# Nanobody Against HicB: Worked Problems in Interface Design

Target, antitoxin HicB from Brevibacterium: MKRVIAAKAYRDGKWWTFEIPDLGMPTPSGSGATMKPVGQAKTASKVAQEAQDLAASWVDGDPDDFEVAVQFVLPERIELIQQRAEELEVRGRADLHEAAELRRQTVRGLLKGGVSQVDAATVLGLSRQRVQQLA

Starting binder, a nanobody of 118 residues: QVQLQESGGGLVQPGGSLRLSCAASGSVSSIRITGWYRQVPGKERELVATITDRGTIGFADSARGRFTISRGNAKNTVYLQMNNLKPEDTAVYYCWSLLRGTEGYETWGQGTQVTVSS

Here is the predicted structure of the unmutated complex.
Amino acid sequence: MKRVIAAKAYRDGKWWTFEIPDLGMPTPSGSGATMKPVGQAKTASKVAQEAQDLAASWVDGDPDDFEVAVQFVLPERIELIQQRAEELEVRGRADLHEAAELRRQTVRGLLKGGVSQVDAATVLGLSRQRVQQLA
Amino acid sequence: QVQLQESGGGLVQPGGSLRLSCAASGSVSSIRITGWYRQVPGKERELVATITDRGTIGFADSARGRFTISRGNAKNTVYLQMNNLKPEDTAVYYCWSLLRGTEGYETWGQGTQVTVSS
């Protein structure tokens, strides 16, 4: 069973700096400060492997004993834009689902009122096959 | 046991360079991570740079772009090349190593003074 560790990474000049807070250890001074593993990678895709290697070196273990979950920390402005986009996507999916349900109700309402599937297709501008699917 | 001996500190003008060396002796195969910390009087020691036995390198923000860390061919000496030095880099620089074992076993050198002043 691999130990899952979180690595926080952020862009810092030419490098992706990452740290592994959960592996922090007290300093010898006893002041309450901790020493936590810190490393750099040239590309974002290399952060997970570099963090895995750093963790193994830090605890005197095997890289294969770790699975790294990288959290890339974005600047606040960029994070807000990303969140807004996600909110809009969720709402759009909900709206599309509701529209699909209402189209189904329209077809079923006509059929319940005695309109044939052929006539429902004509009235609604749909194929006969589509009316069958929505029934 | 591992002993660490720093060298290369001294007085340098702003914009200058120094190369610190950390020579390890004793059971050097037990070293997992070697690094440099520095301390200004009245403050806690702070990370400058690290290099692991697997080659992962880390730098503090204040050092990135100006400092490099490397290991000699025999792997028992670690170098910190410091370029474009500034007065705020003035500190005692300590070599530090994390040794094998899950208990956080570590050793420190005695420190070498770096002074950046005109």

Residues are numbered sequentially along each chain as shown, not by an antibody scheme. HicB antitoxins are known for neutralising their partner toxin, HicA. Every structure and every change in binding described here is a model's prediction; none has been measured.

## The site

The modelled site on the target combines a helix, a strand and nearby loops. The helix offers E50, D53, L54, S57 and W58, with D60 and G61 just beyond it. The strand offers V38, G39 and Q40, and the loops add M25, P28 and M35. It is a mixed surface: greasy patches beside several acidic residues.

In the starting design, binder R32 (CDR1) hydrogen-bonds to the backbone of target S57 and W58, and its neighbour I33 rests on the same two residues. From CDR2, D53 bonds to target S57, T56 bonds to target E50, and I57 and F59 bond to target Q40. From CDR3, W96 and L98 cover target W58, while R100 forms a salt bridge with target D60. Framework residue R64 forms another with target D12.

## I33W + T102W

**Problem.** Two tryptophans enter together, one in CDR1 and one in CDR3. Does the working design gain from the extra aromatic surface?

Solution. Computed binding goes down, and the working design stays as it is. I33 lies against target S57 and W58, while T102 has no steady contact with the target. For the mutant, the model settles on no trustworthy arrangement, so the new contacts cannot be read. Tryptophan is much larger than isoleucine and may not fit at 33, but this pair cannot show which swap does the harm.

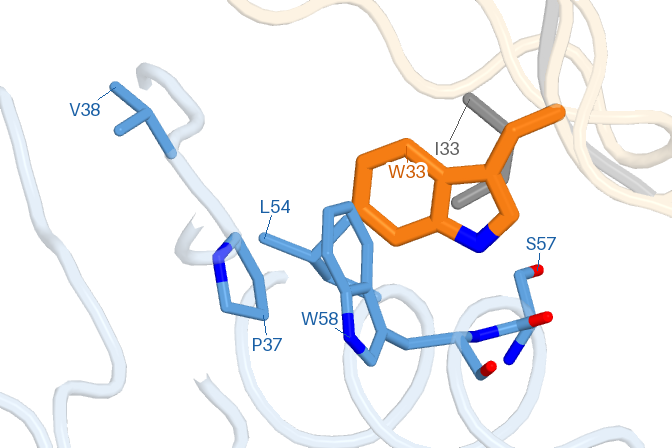
The I33W swap laid onto the earlier design's pose, with the old side chain in gray, the new one in orange and target residues including L54, S57 and W58 in blue. Dashes in these pictures mark polar contacts in a single prediction; the text goes by what most predictions agree on, which may be fewer bonds.

## R32K + F59V

**Problem.** In CDR1, one positive side chain replaces another; in CDR2, a small aliphatic one replaces an aromatic ring. How does the pair fare?

Solution. It fares worse: computed binding goes down, and neither swap is kept. R32 holds the backbone of target S57 and W58 and also touches target D60. F59 lies on target Q40 and bonds to it through its own backbone. The mutant yields no reliable pose. Lysine keeps the charge but has fewer hydrogen-bonding groups than arginine, which may matter here, though the valine could equally be to blame.

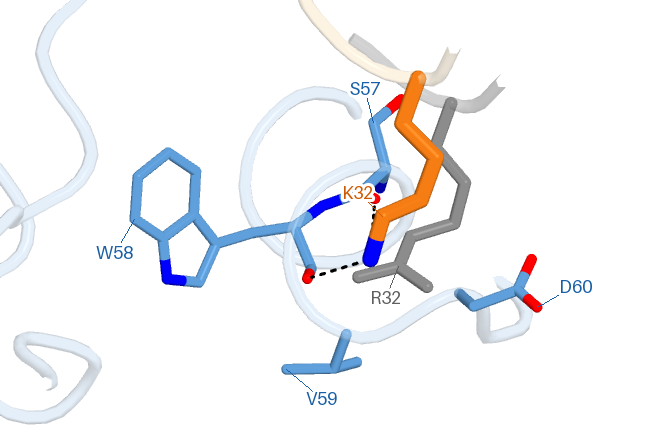
The R32K swap near target residues S57, W58, V59 and D60.

## I33V

**Problem.** Position 33 in CDR1 now loses a single carbon. Is that too little to matter?

Solution. Computed binding goes up, and V33 joins the working design. The valine rests on target S57 and W58 just as the isoleucine does. Elsewhere, framework residue W108 gains contact with target M35, while E106 in CDR3 loses its contact with target P28. A slightly smaller side chain may suit this spot better, but the local contacts are unchanged and do not prove it.

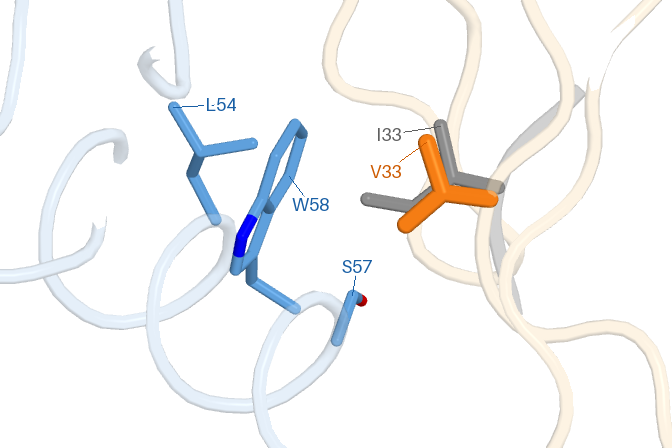
The I33V swap beside target residues L54, S57 and W58.

## T56S

**Problem.** In CDR2, serine replaces threonine, keeping the hydroxyl and dropping a methyl group. Is the hydroxyl enough?

Solution. Apparently not, since computed binding goes down and T56 stays. The threonine hydrogen-bonds to target E50 and also lies against target L54. With serine the model finds no dependable pose. The missing methyl leaves less surface to set against the leucine, which is a plausible reason for the loss.

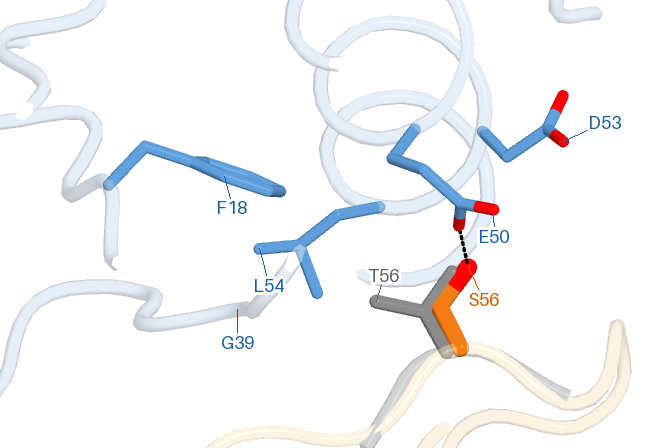
The T56S swap near target residues E50, D53 and L54.

## L98R

**Problem.** A greasy CDR3 leucine becomes a long, positively charged arginine. What happens to computed binding?

Solution. It goes up, and R98 is carried forward. The leucine sits on target M25 and W58. The arginine still lies along M25 and adds a side-chain hydrogen bond to the backbone of W58. R32 also gains a bond to the backbone of target G61, although F59 loses its backbone bond to target Q40. The likely advantage is that arginine combines a long carbon chain with a polar end, so it can serve both kinds of surface.

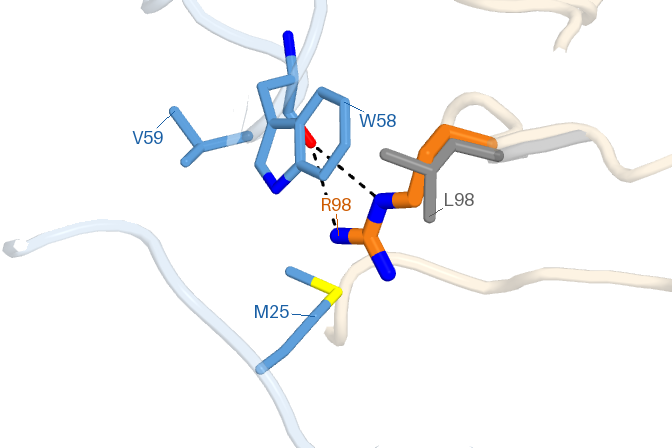
The L98R swap beside target residues M25, W58 and V59.

## R54T

**Problem.** In CDR2, a short, neutral threonine takes the place of a long arginine. Does the design notice?

Solution. Hardly: computed binding holds about level, and the working design keeps R54. The arginine reaches target D53 and P63, whereas the threonine makes only slight contact with target D53 and S57. R32 picks up contact with target D60, which may offset some of the loss. Threonine is simply shorter, so the weaker contact is no surprise.

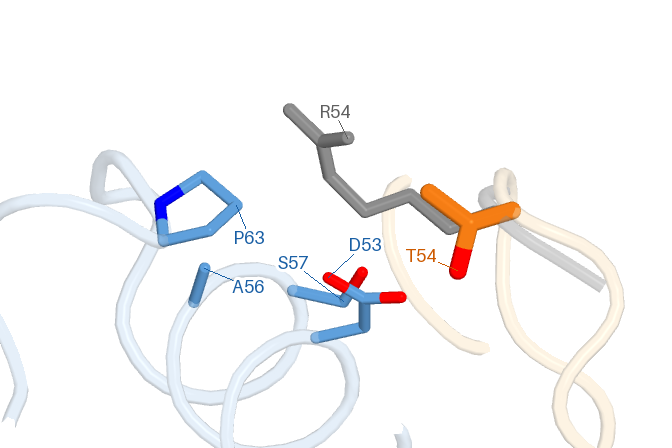
The R54T swap near target residues D53, A56, S57 and P63.

## V33W

**Problem.** Tryptophan returns to position 33, this time alone and in place of valine. What does it do?

Solution. Computed binding goes far down, and V33 remains. The valine's contacts with target S57 and W58 give way to a mutant with no credible pose. With no second swap to share the blame, tryptophan itself is unfavourable here in the model. Its bulk is the likeliest reason, given that the position accepts isoleucine and valine.

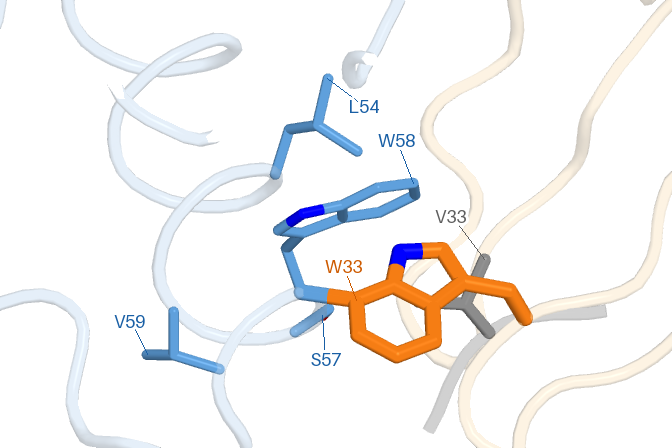
The V33W swap beside target residues L54, S57, W58 and V59.

## D53Q + G101S

**Problem.** In CDR2, a neutral amide replaces an acid; in CDR3, serine replaces glycine. Is either change felt?

Solution. Together they send computed binding down, and both are dropped. Binder D53 hydrogen-bonds to target S57, but Q53 finds no steady partner. S101 keeps the backbone bond to target D60 that G101 makes. Other contacts shift both ways: R32 now touches D60 but loses its bond to G61, and W96 leaves target M35. The lost bond at 53 is a reasonable suspect, not an isolated cause.

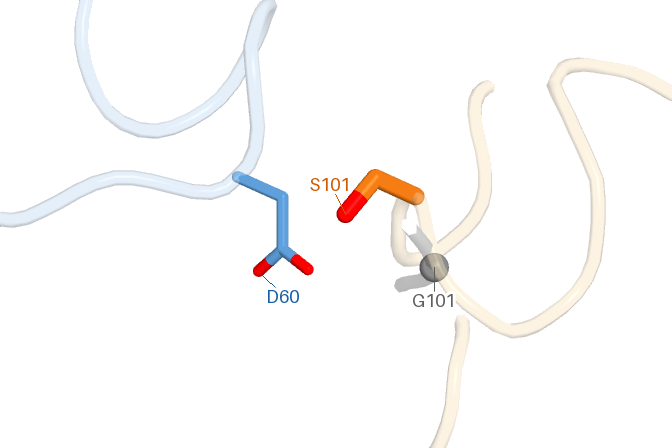
The G101S swap beside target residue D60.

## T56N + E106N

**Problem.** Two asparagines arrive, one at position 56 in CDR2 and one at 106 in CDR3. Where does computed binding go?

Solution. It goes up, and both swaps enter the working design. N56 keeps the hydrogen bond to target E50 and adds contact with target D53. At 106, the glutamate only grazes target M25 and M35, and the asparagine only grazes M25. Asparagine's polar amide suits the acidic surroundings of position 56, which may help, but the credit belongs to the pair.

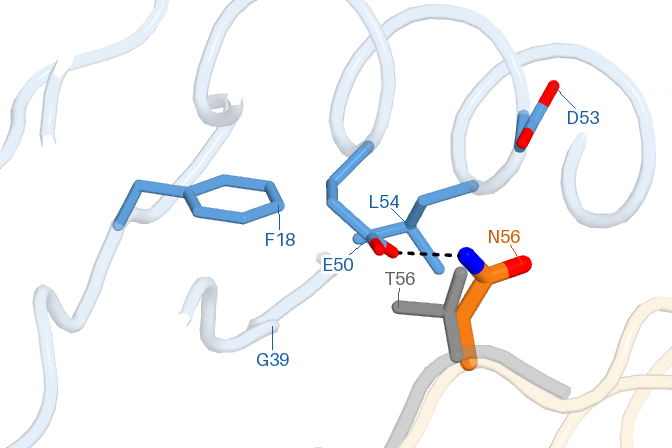
The T56N swap near target residues G39, E50, D53 and L54.

## I57Y

**Problem.** A CDR2 isoleucine becomes a larger, aromatic tyrosine. Does the working design improve?

Solution. No, computed binding goes down and I57 stays. The backbone pairing with target Q40 survives the swap. R32 gains contact with target D60, and T50 gains a bond to the backbone of target V38, while framework residue E44 loses its bond to target T27. These contacts do not clearly explain the result.

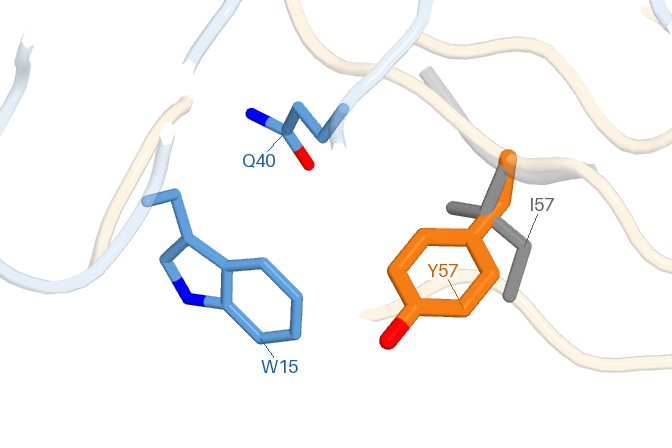
The I57Y swap beside target residues W15 and Q40.

## R32K + R100E

**Problem.** In CDR1, arginine becomes lysine; in CDR3, another arginine becomes glutamate, reversing its charge. How does the mutant rank?

Solution. Computed binding goes far down, and both arginines stay. Each forms a salt bridge with target D60, and R32 also rests on target S57. The mutant gives no pose worth reading. Glutamate would place a negative charge where the target is already negative, a likely source of repulsion. The lysine's share remains unknown.

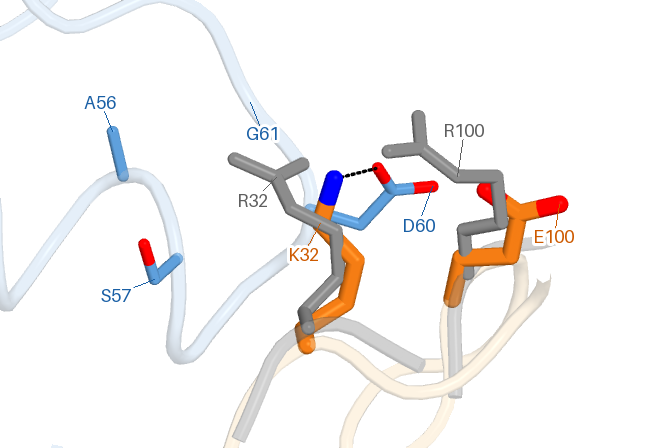
The R32K and R100E swaps near target residues S57, D60 and G61.

## F59W

**Problem.** At position 59 in CDR2, one aromatic side chain replaces another, larger one for smaller. Is there room?

Solution. There seems to be: computed binding goes up, and W59 is carried forward. The phenylalanine only skims target V38 and Q40. The tryptophan lies on target W15 and Q40, and its backbone bonds to Q40. R98 also gains contact with target V59 and a bond to its backbone. There are costs, since N56 leaves target D53 and I57 loses its backbone pairing with Q40. The broader aromatic surface probably accounts for the new contact with W15.

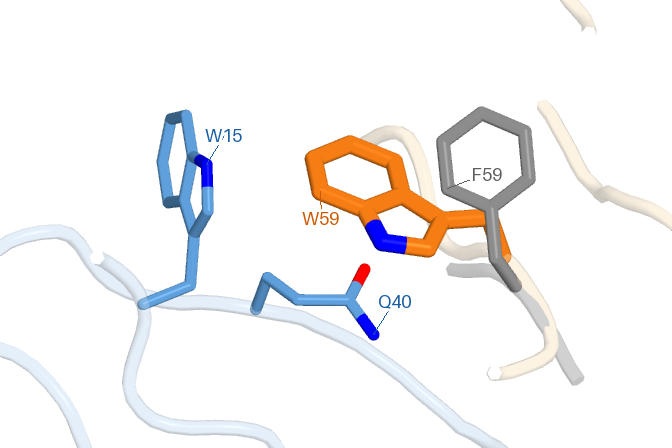
The F59W swap beside target residues W15 and Q40.

## G58V

**Problem.** A CDR2 glycine, which has no side chain to speak of, becomes a branched valine. Can the loop accommodate it?

Solution. The model suggests not: computed binding goes far down, and G58 stays. The glycine passes close to target V38, G39 and Q40 with only light contact, and the valine mutant has no convincing pose. Added bulk so near the target strand is the probable difficulty.

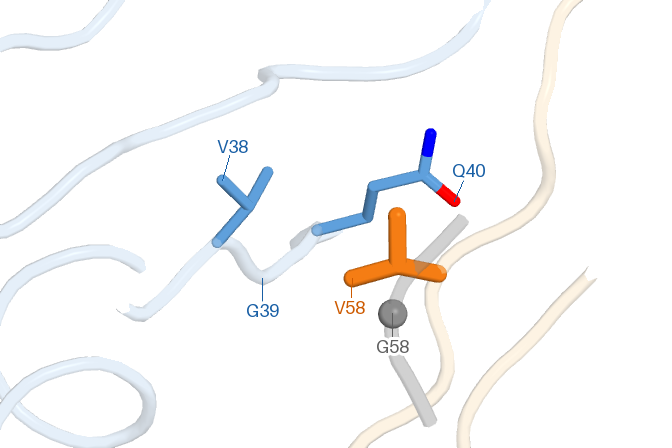
The G58V swap beside target residues V38, G39 and Q40.

## D53P + R98M

**Problem.** Proline replaces an acid in CDR2, and methionine replaces an arginine in CDR3. What becomes of the interface?

Solution. Computed binding goes far down, and neither swap is kept. Binder D53 bonds to target S57, while R98 covers target M25, W58 and V59 and bonds to the backbone of the last two. No trusted pose emerges for the mutant. Proline and methionine are poor replacements for polar, hydrogen-bonding side chains, but the damage cannot be divided between them.

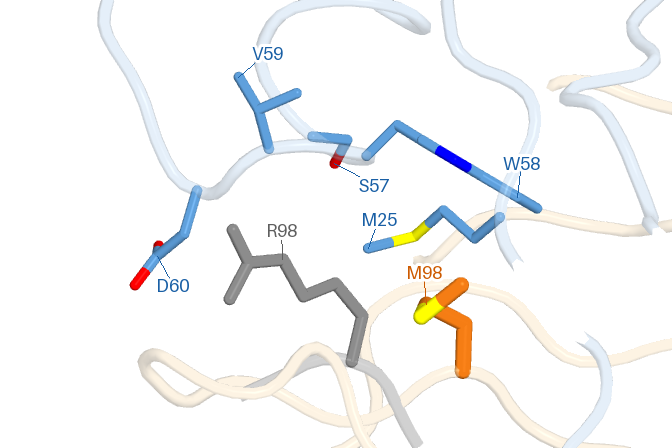
The R98M swap near target residues M25, W58, V59 and D60.

## V33I + W59F

**Problem.** Isoleucine returns to CDR1 and phenylalanine to CDR2. Does the design tolerate both together?

Solution. Poorly: computed binding goes far down, and V33 and W59 stay. I33 still rests on target S57 and W58. F59 loses the contact with target W15 and the backbone bond to Q40, keeping only faint touches. R98 also lets go of target V59, although R64 gains a bond to target T17. The smaller ring at 59 plausibly explains more of the lost contact, but the swaps are not separated.

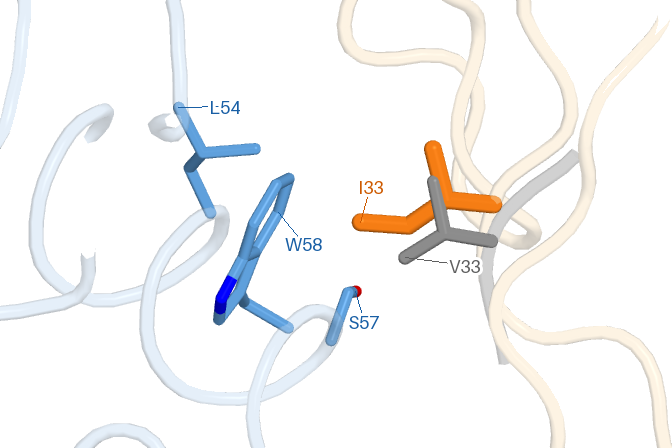
The V33I swap beside target residues L54, S57 and W58.

## The final design

The best design overall carries I33V + L98R + T56N + E106N + F59W, and its computed binding is far above that of the start. The model is confident of its predicted interface.

Final binder: QVQLQESGGGLVQPGGSLRLSCAASGSVSSIRVTGWYRQVPGKERELVATITDRGNIGWADSARGRFTISRGNAKNTVYLQMNNLKPEDTAVYYCWSRLRGTEGYNTWGQGTQVTVSS

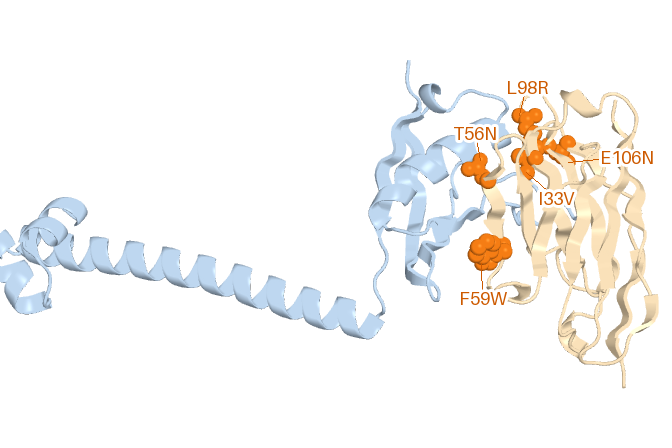
The whole final complex, with the target in pale blue, the binder in pale orange and the side chains that differ from the start as orange spheres.

## What this target wants from a binder

The predictions favor a compact aliphatic side chain at binder position 33, against target S57 and W58. Valine does best, and tryptophan should be avoided. At 59 they favor a broad aromatic, with tryptophan reaching target W15 and Q40. At 98 they favor arginine, which lies along target M25 and bonds to the backbone of W58 and V59.

Position 56 calls for a polar side chain that can bond to target E50. Serine does poorly, and asparagine appears in a better design, though it arrives there with N106. Glycine is favored at 58, where valine is costly, and isoleucine at 57 is preferred to tyrosine.

Other advice is less certain. Arginines at 32 and 100 face target D60, and the mutants that alter them do worse, but always with a second swap present. The same caution covers the aspartate at 53, which bonds to target S57. Position 54 looks forgiving, since threonine roughly matches arginine there.

In general, the predictions favor positive charge near the target's acidic D60, polar groups that reach exposed backbone, and aromatic surface where there is room for it. They count against bulk at 33 and 58.